Refining a nanobody against a SarA-family regulator

The target is the SarA/SarZ/Rot-like helix-turn-helix domain of a transcriptional regulator from Mammaliicoccus sciuri.

Target sequence: MNIEEVLRQNNLLYQIEKELISELEIDLEDLNIIKQVHGAESKVIELKDVFTKLKDKKGRLNIKTKTLYKRGLITKKRDIDDERKVILTIEDNQLEDVEILINYAEDIIKRYEQ

Starting nanobody: QVQLQESGGGLVQAGGSLRLSCAASGRTLSVLGMGWFRQAPGTEREFVAAIKVASGTTYYADSVKGRFTISIDKAKNTVYLQMNSLKPEDTAVYYCAAALGDPTSNNYGYWGQGTQVTVSS

Co-folded model of the target and the binder:
């Protein structure tokens, strides 16, 4: 991959993110959080594992997870067995909303397929 | 998930008025837009009006501009469609719909059961 291709792909991701924000009020980091929880076994993942995969150390993920749970797209709670662990989950009553949102996001991304 | 229940449909003479209501319940905090659609027998469902929940910005199909008004009561999670100067062409089943995104897009994820509006000449 060369410099021109990197710049082209970066511009493509910028355009996709602009539409995700405009239509769904989520950016690519929000979508990544949602996909990680949705893809996890039993729809449960430890919050620190999400931070590790996103490589964001500035606390921005705390703001994004708060926004997502206020919209009812994820649930944030403490682990029953270890109260120091914070987990993210998609509860049964949230699953339909999340899958509709994911499908919507996929339709947006498909607009940019070559 | 979001449940939507329409009410207010019925039979009315041309030139008359009706007010449709749509009560939303369930996980309504995820809803960013609400809309009204209609479908007459043998036709495709068509857009009527939409509103952004937060800003109150409204959108209308050209065929209803100036005659129909969409509004929302956020405290009751209820959207309304005031239909004035009704014509026989407005006869259809009217559906309330909710979007997790921009209400001007085609991706409405939740739909009501519909309410019949019949405009006689």
């Amino acid at each position: 991959m060369n410099i021109e291709e990197v710049l082209r792909q970066n511009n493509l991701l910028y355009q996709i993110e602009k539409e995700l924000i405009s239509e769904l009020e989520i950016d690519l980091e929000d979508l990544n959080i949602i996909k990680q929880v949705h893809g996890a076994e039993s729809k449960v993942i430890e919050l620190k594992d999400v931070f590790t995969k996103l490589k964001d150390k500035k606390g921005r993920l705390n703001i994004k997870t708060k926004t997502l749970y206020k919209r009812g797209l994820i649930t944030k709670k403490r682990d029953i067995d270890d109260e120091r662990k914070v987990i993210l989950t998609i509860e049964d009553n949230q699953l339909e909303d999340v899958e509709i949102l994911i499908n919507y996001a996929e339709d947006i991304i498909k607009r940019y397929e070559q | 998930q979001v449940q939507l229940q329409e009410s207010g449909g019925g039979l009315v003479q041309a030139g008359g008025s009706l007010r449709l209501s749509c009560a939303a319940s369930g996980r309504t905090l995820s809803v960013l837009g609400m809309g009204w659609f209609r479908q007459a027998p043998g036709t495709e469902r068509e857009f009527v009006a939409a509103i952004k929940v937060a800003s109150g910005t409204t959108y209308y199909a050209d065929s209803v501009k100036g005659r129909f008004t969409i509004s929302i009561d956020k405290a009751k999670n209820t959207v309304y469609l005031q239909m004035n100067s009704l014509k026989p062409e407005d006869t259809a089943v009217y559906y309330c719909a909710a979007a997790l995104g921009d209400p001007t897009s085609n991706n409405y994820g939740y739909w009501g059961q519909g309410t019949q509006v019949t405009v006689s000449s």

The site spans three stretches of the target: Ser22 to Glu25, Lys70 to Leu73, and a helical face running from Asn93 to Tyr104. It mixes acidic side chains with nonpolar surface, and the nanobody meets it mainly through CDR1 and CDR3. Numbering is sequential along each chain, with no antibody scheme applied.

All structures and outcomes here are computed rather than measured, so real binding may differ. Each variant is compared with the baseline, the best design up to that point.

Does Y110F make a better binder, a worse one, or an equivalent one?

Prediction: Worse. Tyr110 in CDR3 lies against the target's Glu96 and Ile100 and hydrogen bonds to both the side chain and backbone of Asp97. Phenylalanine keeps the ring but lacks the hydroxyl, and the model finds no reliable pose, suggesting that the polar tip matters.

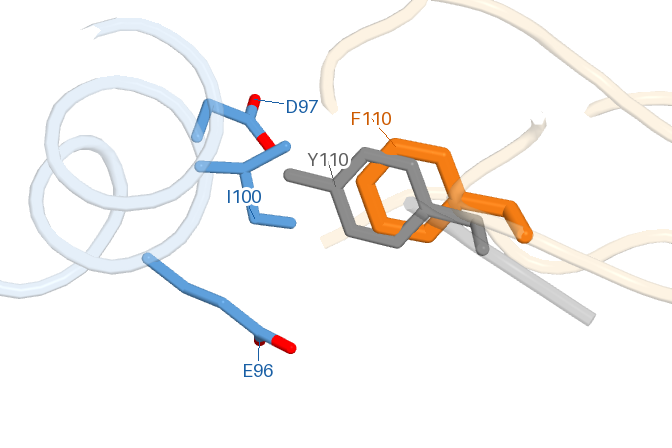
Y110F beside target Glu96, Asp97 and Ile100, with the old side chain gray, the new one orange and the target's residues blue. The close-ups each come from a single predicted structure, whose polar contacts are dashed; a bond that most other predictions lack is treated as absent in the text.

Is G109L beneficial, detrimental, or neutral?

Prediction: Detrimental. Gly109 in CDR3 only grazes the target's Ile100. Leucine could in principle add nonpolar contact there, yet the binder's placement becomes uncertain. The contacts do not say why.

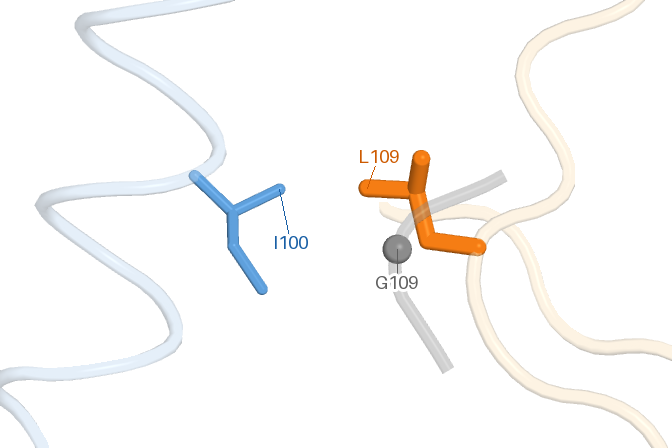
G109L beside target Ile100.

Could L32W strengthen binding?

Prediction: No, it likely weakens it. Leu32 in CDR1 rests against the target's Glu25, whereas tryptophan gives no dependable pose. Its double ring may be too bulky for this spot.

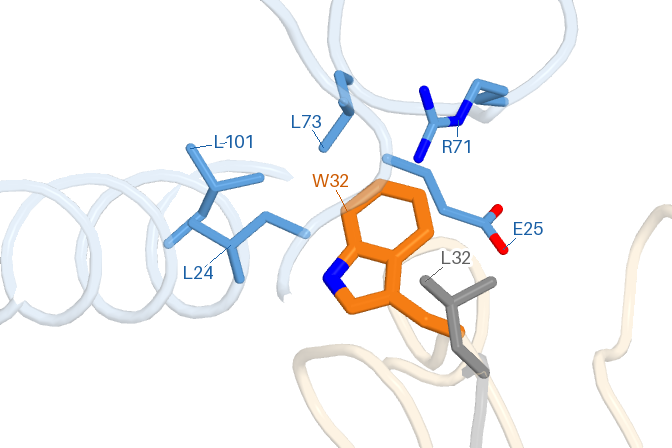
L32W with target Leu24, Glu25, Arg71, Leu73 and Leu101.

Is the binder better, worse, or the same with N107M?

Prediction: Worse. Asn107 in CDR3 leans on the target's Tyr104. Methionine often suits aromatic neighbors, but here the model cannot settle on a complex. A short, polar amide may fit the loop better.

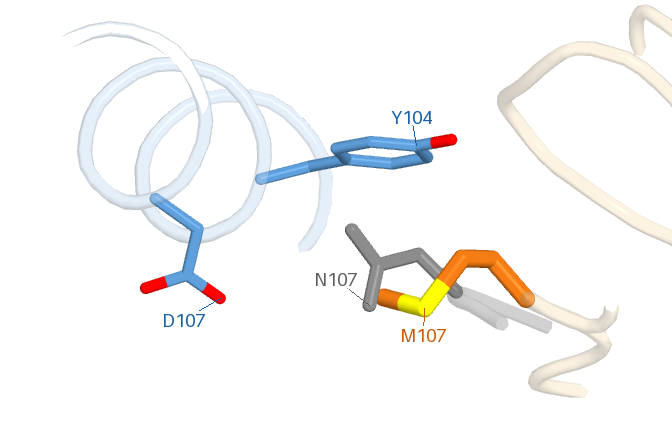
N107M near target Tyr104 and Asp107.

Which label fits R27Y + D102H: beneficial, detrimental, or neutral?

Prediction: Strongly beneficial, and this variant becomes the baseline. In CDR1, Tyr27 keeps arginine's hydrogen bond to the target's Gly72 backbone and its packing against Gly72, Asn93 and Gln94, while adding a hydrogen bond to Gln94. In CDR3, His102 retains aspartate's packing and backbone-to-backbone hydrogen bond with the target's Glu23, but removes a negative charge beside that acid.

Elsewhere, the binder's Lys52 gains a salt bridge to Glu25, and its Ser30 and Ser105 settle against Asp97 and Glu23, respectively. This comparison alone cannot divide the credit between the swaps.

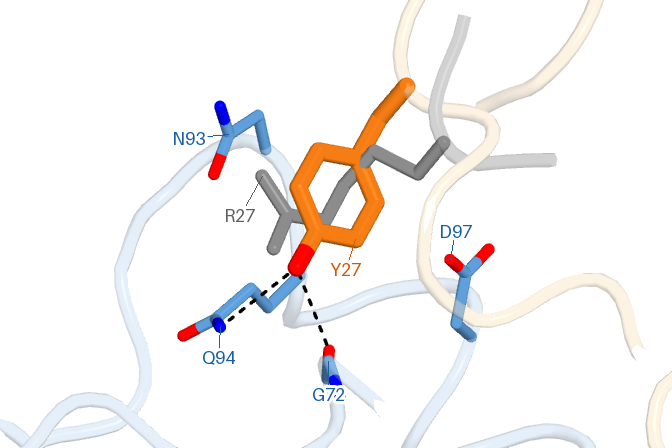
R27Y with target Gly72, Asn93, Gln94 and Asp97.

Could the reversal Y27R improve binding?

Prediction: No, it likely reduces it. Arg27 hydrogen bonds to the target's backbone at Gly72 and Asn93, but loses the packing against Gly72 and the hydrogen bond to Gln94. The binder also gives up its Lys52 salt bridge and the contacts of Ser105 and Asn107 with Glu23. Since His102 stays, tyrosine has a benefit of its own, perhaps because a rigid ring seats CDR1 more firmly than a flexible chain.

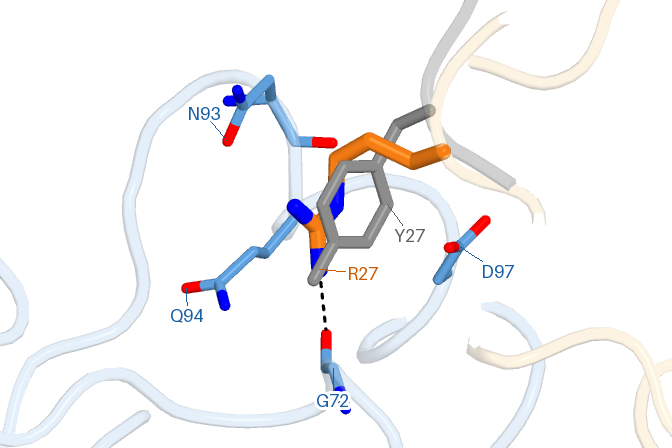
Y27R with target Gly72, Asn93, Gln94 and Asp97.

Does G101N leave the binder better, worse, or equivalent?

Prediction: Much worse. Gly101 in CDR3 just brushes the target's Glu23, Leu24 and Arg71, and asparagine yields no convincing pose. The loop may need glycine's small size or its access to unusual backbone angles.

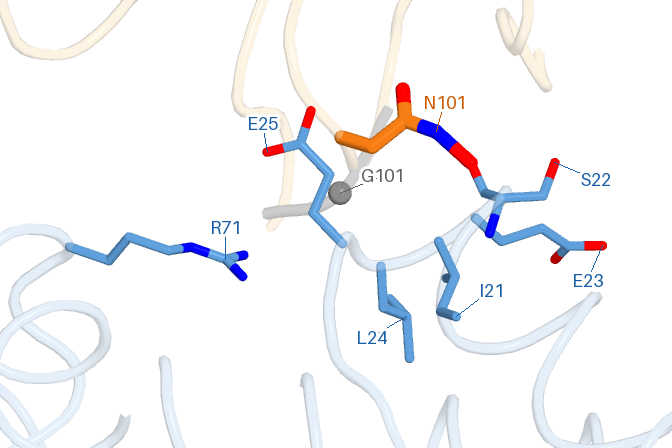
G101N with target Ile21 through Glu25 and Arg71.

Would you call Y27L + L100I beneficial, detrimental, or neutral?

Prediction: Detrimental. Leu27 makes no lasting contact with the target, forfeiting tyrosine's packing and hydrogen bonds. In CDR3, the binder's Ile100 keeps leucine's backbone hydrogen bond to Arg71 and its packing against the target's Asp97 and Ile100, and also reaches Leu101. The binder's Thr28 and Ser30 gain hydrogen bonds to Asp97 and Arg71, respectively. Losing tyrosine seems the likelier cause, although neither swap is tested alone.

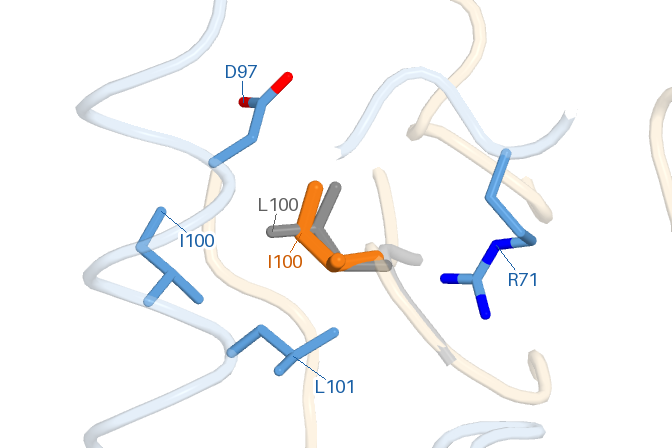
L100I with target Arg71, Asp97, Ile100 and Leu101.

Could H102Y tighten binding?

Prediction: No, it likely weakens it greatly. His102 nestles against the target's Glu23, backbone bonded to backbone, while tyrosine leaves the pose unresolved. The larger ring may disturb this close approach.

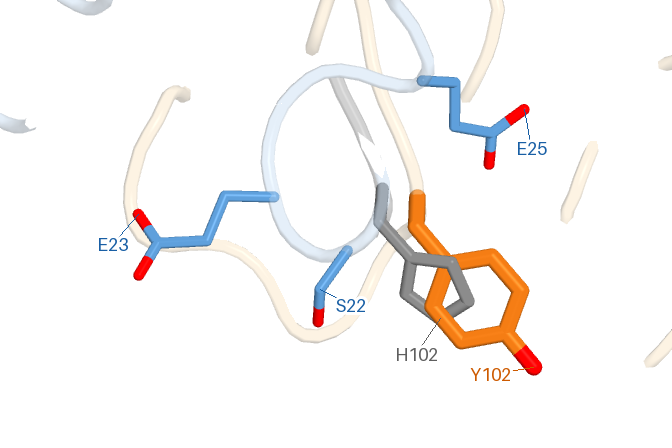
H102Y laid onto the earlier design's pose, with target Ser22, Glu23 and Glu25.

How does G109D compare: better, worse, or equivalent?

Prediction: Better, and it joins the baseline. Where glycine merely skims the target's Ile100 and Tyr104, Asp109 lies against Tyr104 and hydrogen bonds to it. A carboxylate is a good partner for a tyrosine hydroxyl, which may explain why aspartate helps where leucine does not.

The binder's Ser30 also gains a backbone hydrogen bond to Arg71, and its Leu32 reaches Leu24. In exchange, its Ser105 and Asn107 lose contacts around Glu23 and Leu24.

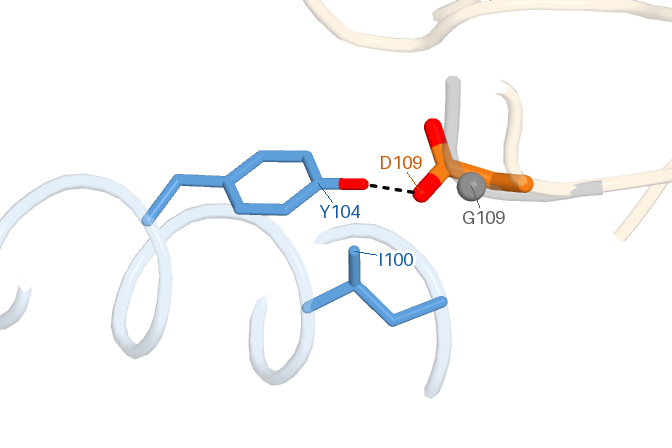
G109D with target Ile100 and Tyr104.

Is G101L helpful, harmful, or neutral?

Prediction: Very harmful. The binder's Leu101 presses against the target's Glu23, Leu24 and Tyr104, where glycine hardly touches the first two. The framework's Gln1 shifts too, trading its backbone hydrogen bond with Asn93 for packing there and a bond to the Asp92 backbone. The added contact does not explain the decline, but a side chain here may strain the loop or displace the binder.

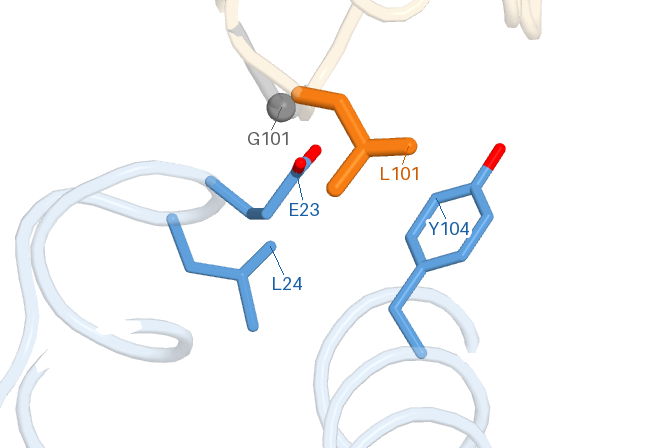
G101L with target Glu23, Leu24 and Tyr104.

Might D109L increase affinity?

Prediction: No, it likely lowers it sharply. Leucine cannot reproduce aspartate's hydrogen bond to the target's Tyr104, and no trustworthy pose emerges. Since leucine also fares worse than glycine, its nonpolar bulk may be a problem in itself.

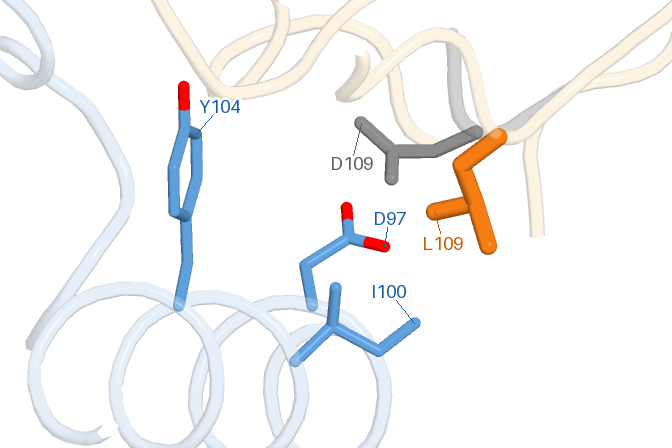
D109L with target Asp97, Ile100 and Tyr104.

On the present baseline, is Y110F better, worse, or equivalent?

Prediction: Much worse. Tyr110 now rests against the target's Asp97 and hydrogen bonds to it, and phenylalanine again leaves the complex ill defined. The hydroxyl appears important on both backgrounds.

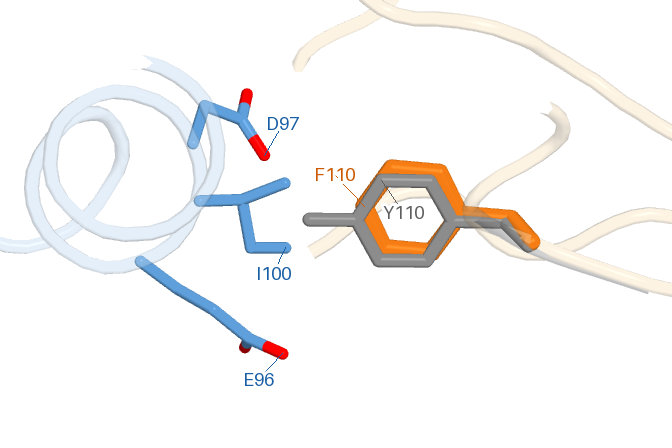
Y110F laid onto the earlier design's pose, with target Glu96, Asp97 and Ile100.

Should Y27I + S30D be labelled beneficial, detrimental, or neutral?

Prediction: Strongly detrimental. The baseline's Tyr27 engages the target's Gly72, Asn93 and Gln94, while its Ser30, also in CDR1, hydrogen bonds to Arg71 and Asp97. The variant has no credible pose. Isoleucine lacks the ring and hydroxyl, and aspartate would put a negative charge beside Asp97, so either or both could be responsible.

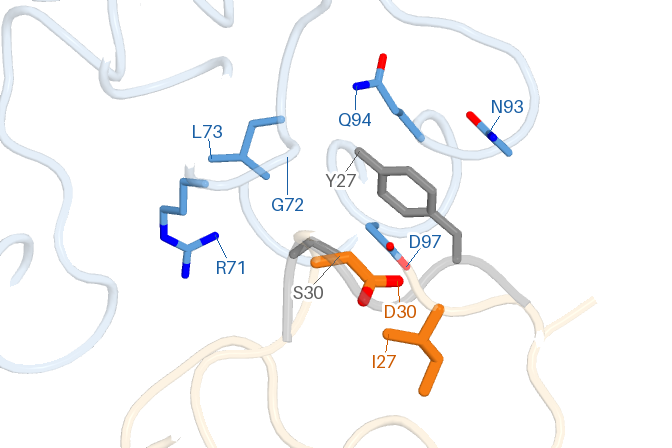
Y27I + S30D laid onto the earlier design's pose, with target Arg71, Gly72, Leu73, Asn93, Gln94 and Asp97.

Could G101P boost binding?

Prediction: No, it likely reduces it severely. Gly101 makes only glancing contact with the target's Glu23 and Leu24, yet with proline the model cannot place the binder reliably. Proline both adds bulk and restricts the backbone, consistent with a need for glycine's compactness or flexibility.

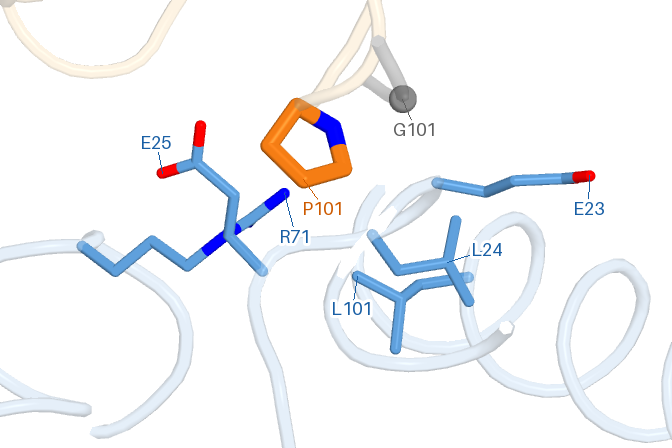
G101P laid onto the earlier design's pose, with target Glu23, Leu24, Glu25, Arg71 and Leu101.

Does H102N give a better, worse, or equivalent binder?

Prediction: Better, and the swap is kept. Asn102 preserves histidine's packing and backbone hydrogen bond with the target's Glu23 and adds a hydrogen bond to the Ser22 backbone. A compact, neutral amide can donate that bond without repelling nearby acids, which plausibly explains the gain. The binder's Lys52 loses its salt bridge to Glu25, so that pairing seems dispensable.

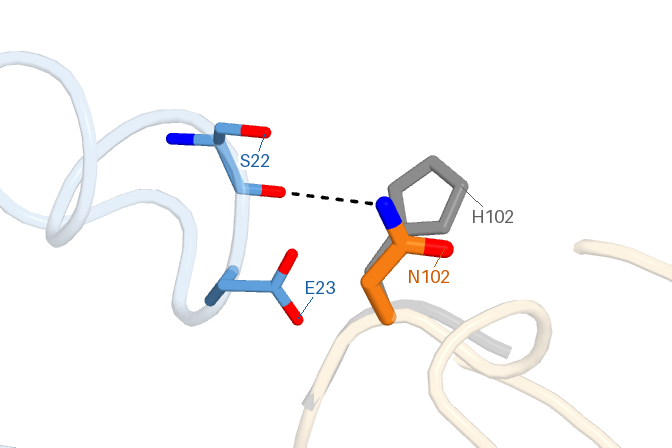
H102N with target Ser22 and Glu23.

This last baseline is the best design overall. It differs from the start by R27Y + D102N + G109D and is predicted to bind far better, with a confidently modelled interface.

Final nanobody: QVQLQESGGGLVQAGGSLRLSCAASGYTLSVLGMGWFRQAPGTEREFVAAIKVASGTTYYADSVKGRFTISIDKAKNTVYLQMNSLKPEDTAVYYCAAALGNPTSNNYDYWGQGTQVTVSS

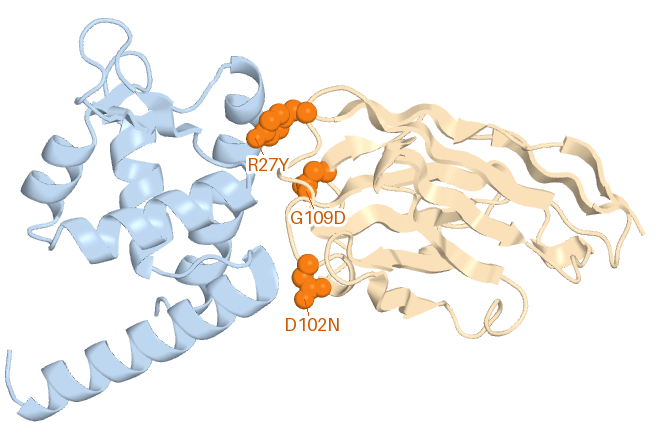
The whole final complex, with the target pale blue, the binder pale orange and the side chains that differ from the start as orange spheres.

What, then, does this target want from a binder? In CDR1, the predictions favor tyrosine at 27, offering a ring and hydrogen bonding to the target's Gly72 and Gln94 region, and leucine over tryptophan at 32. In CDR3, they favor glycine at 101, a small neutral amide at 102 for the target's Ser22 and Glu23, asparagine at 107 and aspartate at 109 against its Tyr104, and tyrosine at 110 for its Asp97. The binder's Ser30 and Leu100 also support the modelled interface at Arg71 and Asp97, though neither is changed alone.

The predictions argue against adding a side chain at 101, placing large rings at 32 or 102, returning to arginine at 27, and making 107, 109 or 110 less polar. On this surface, they favor well-placed hydrogen bonds over extra nonpolar bulk.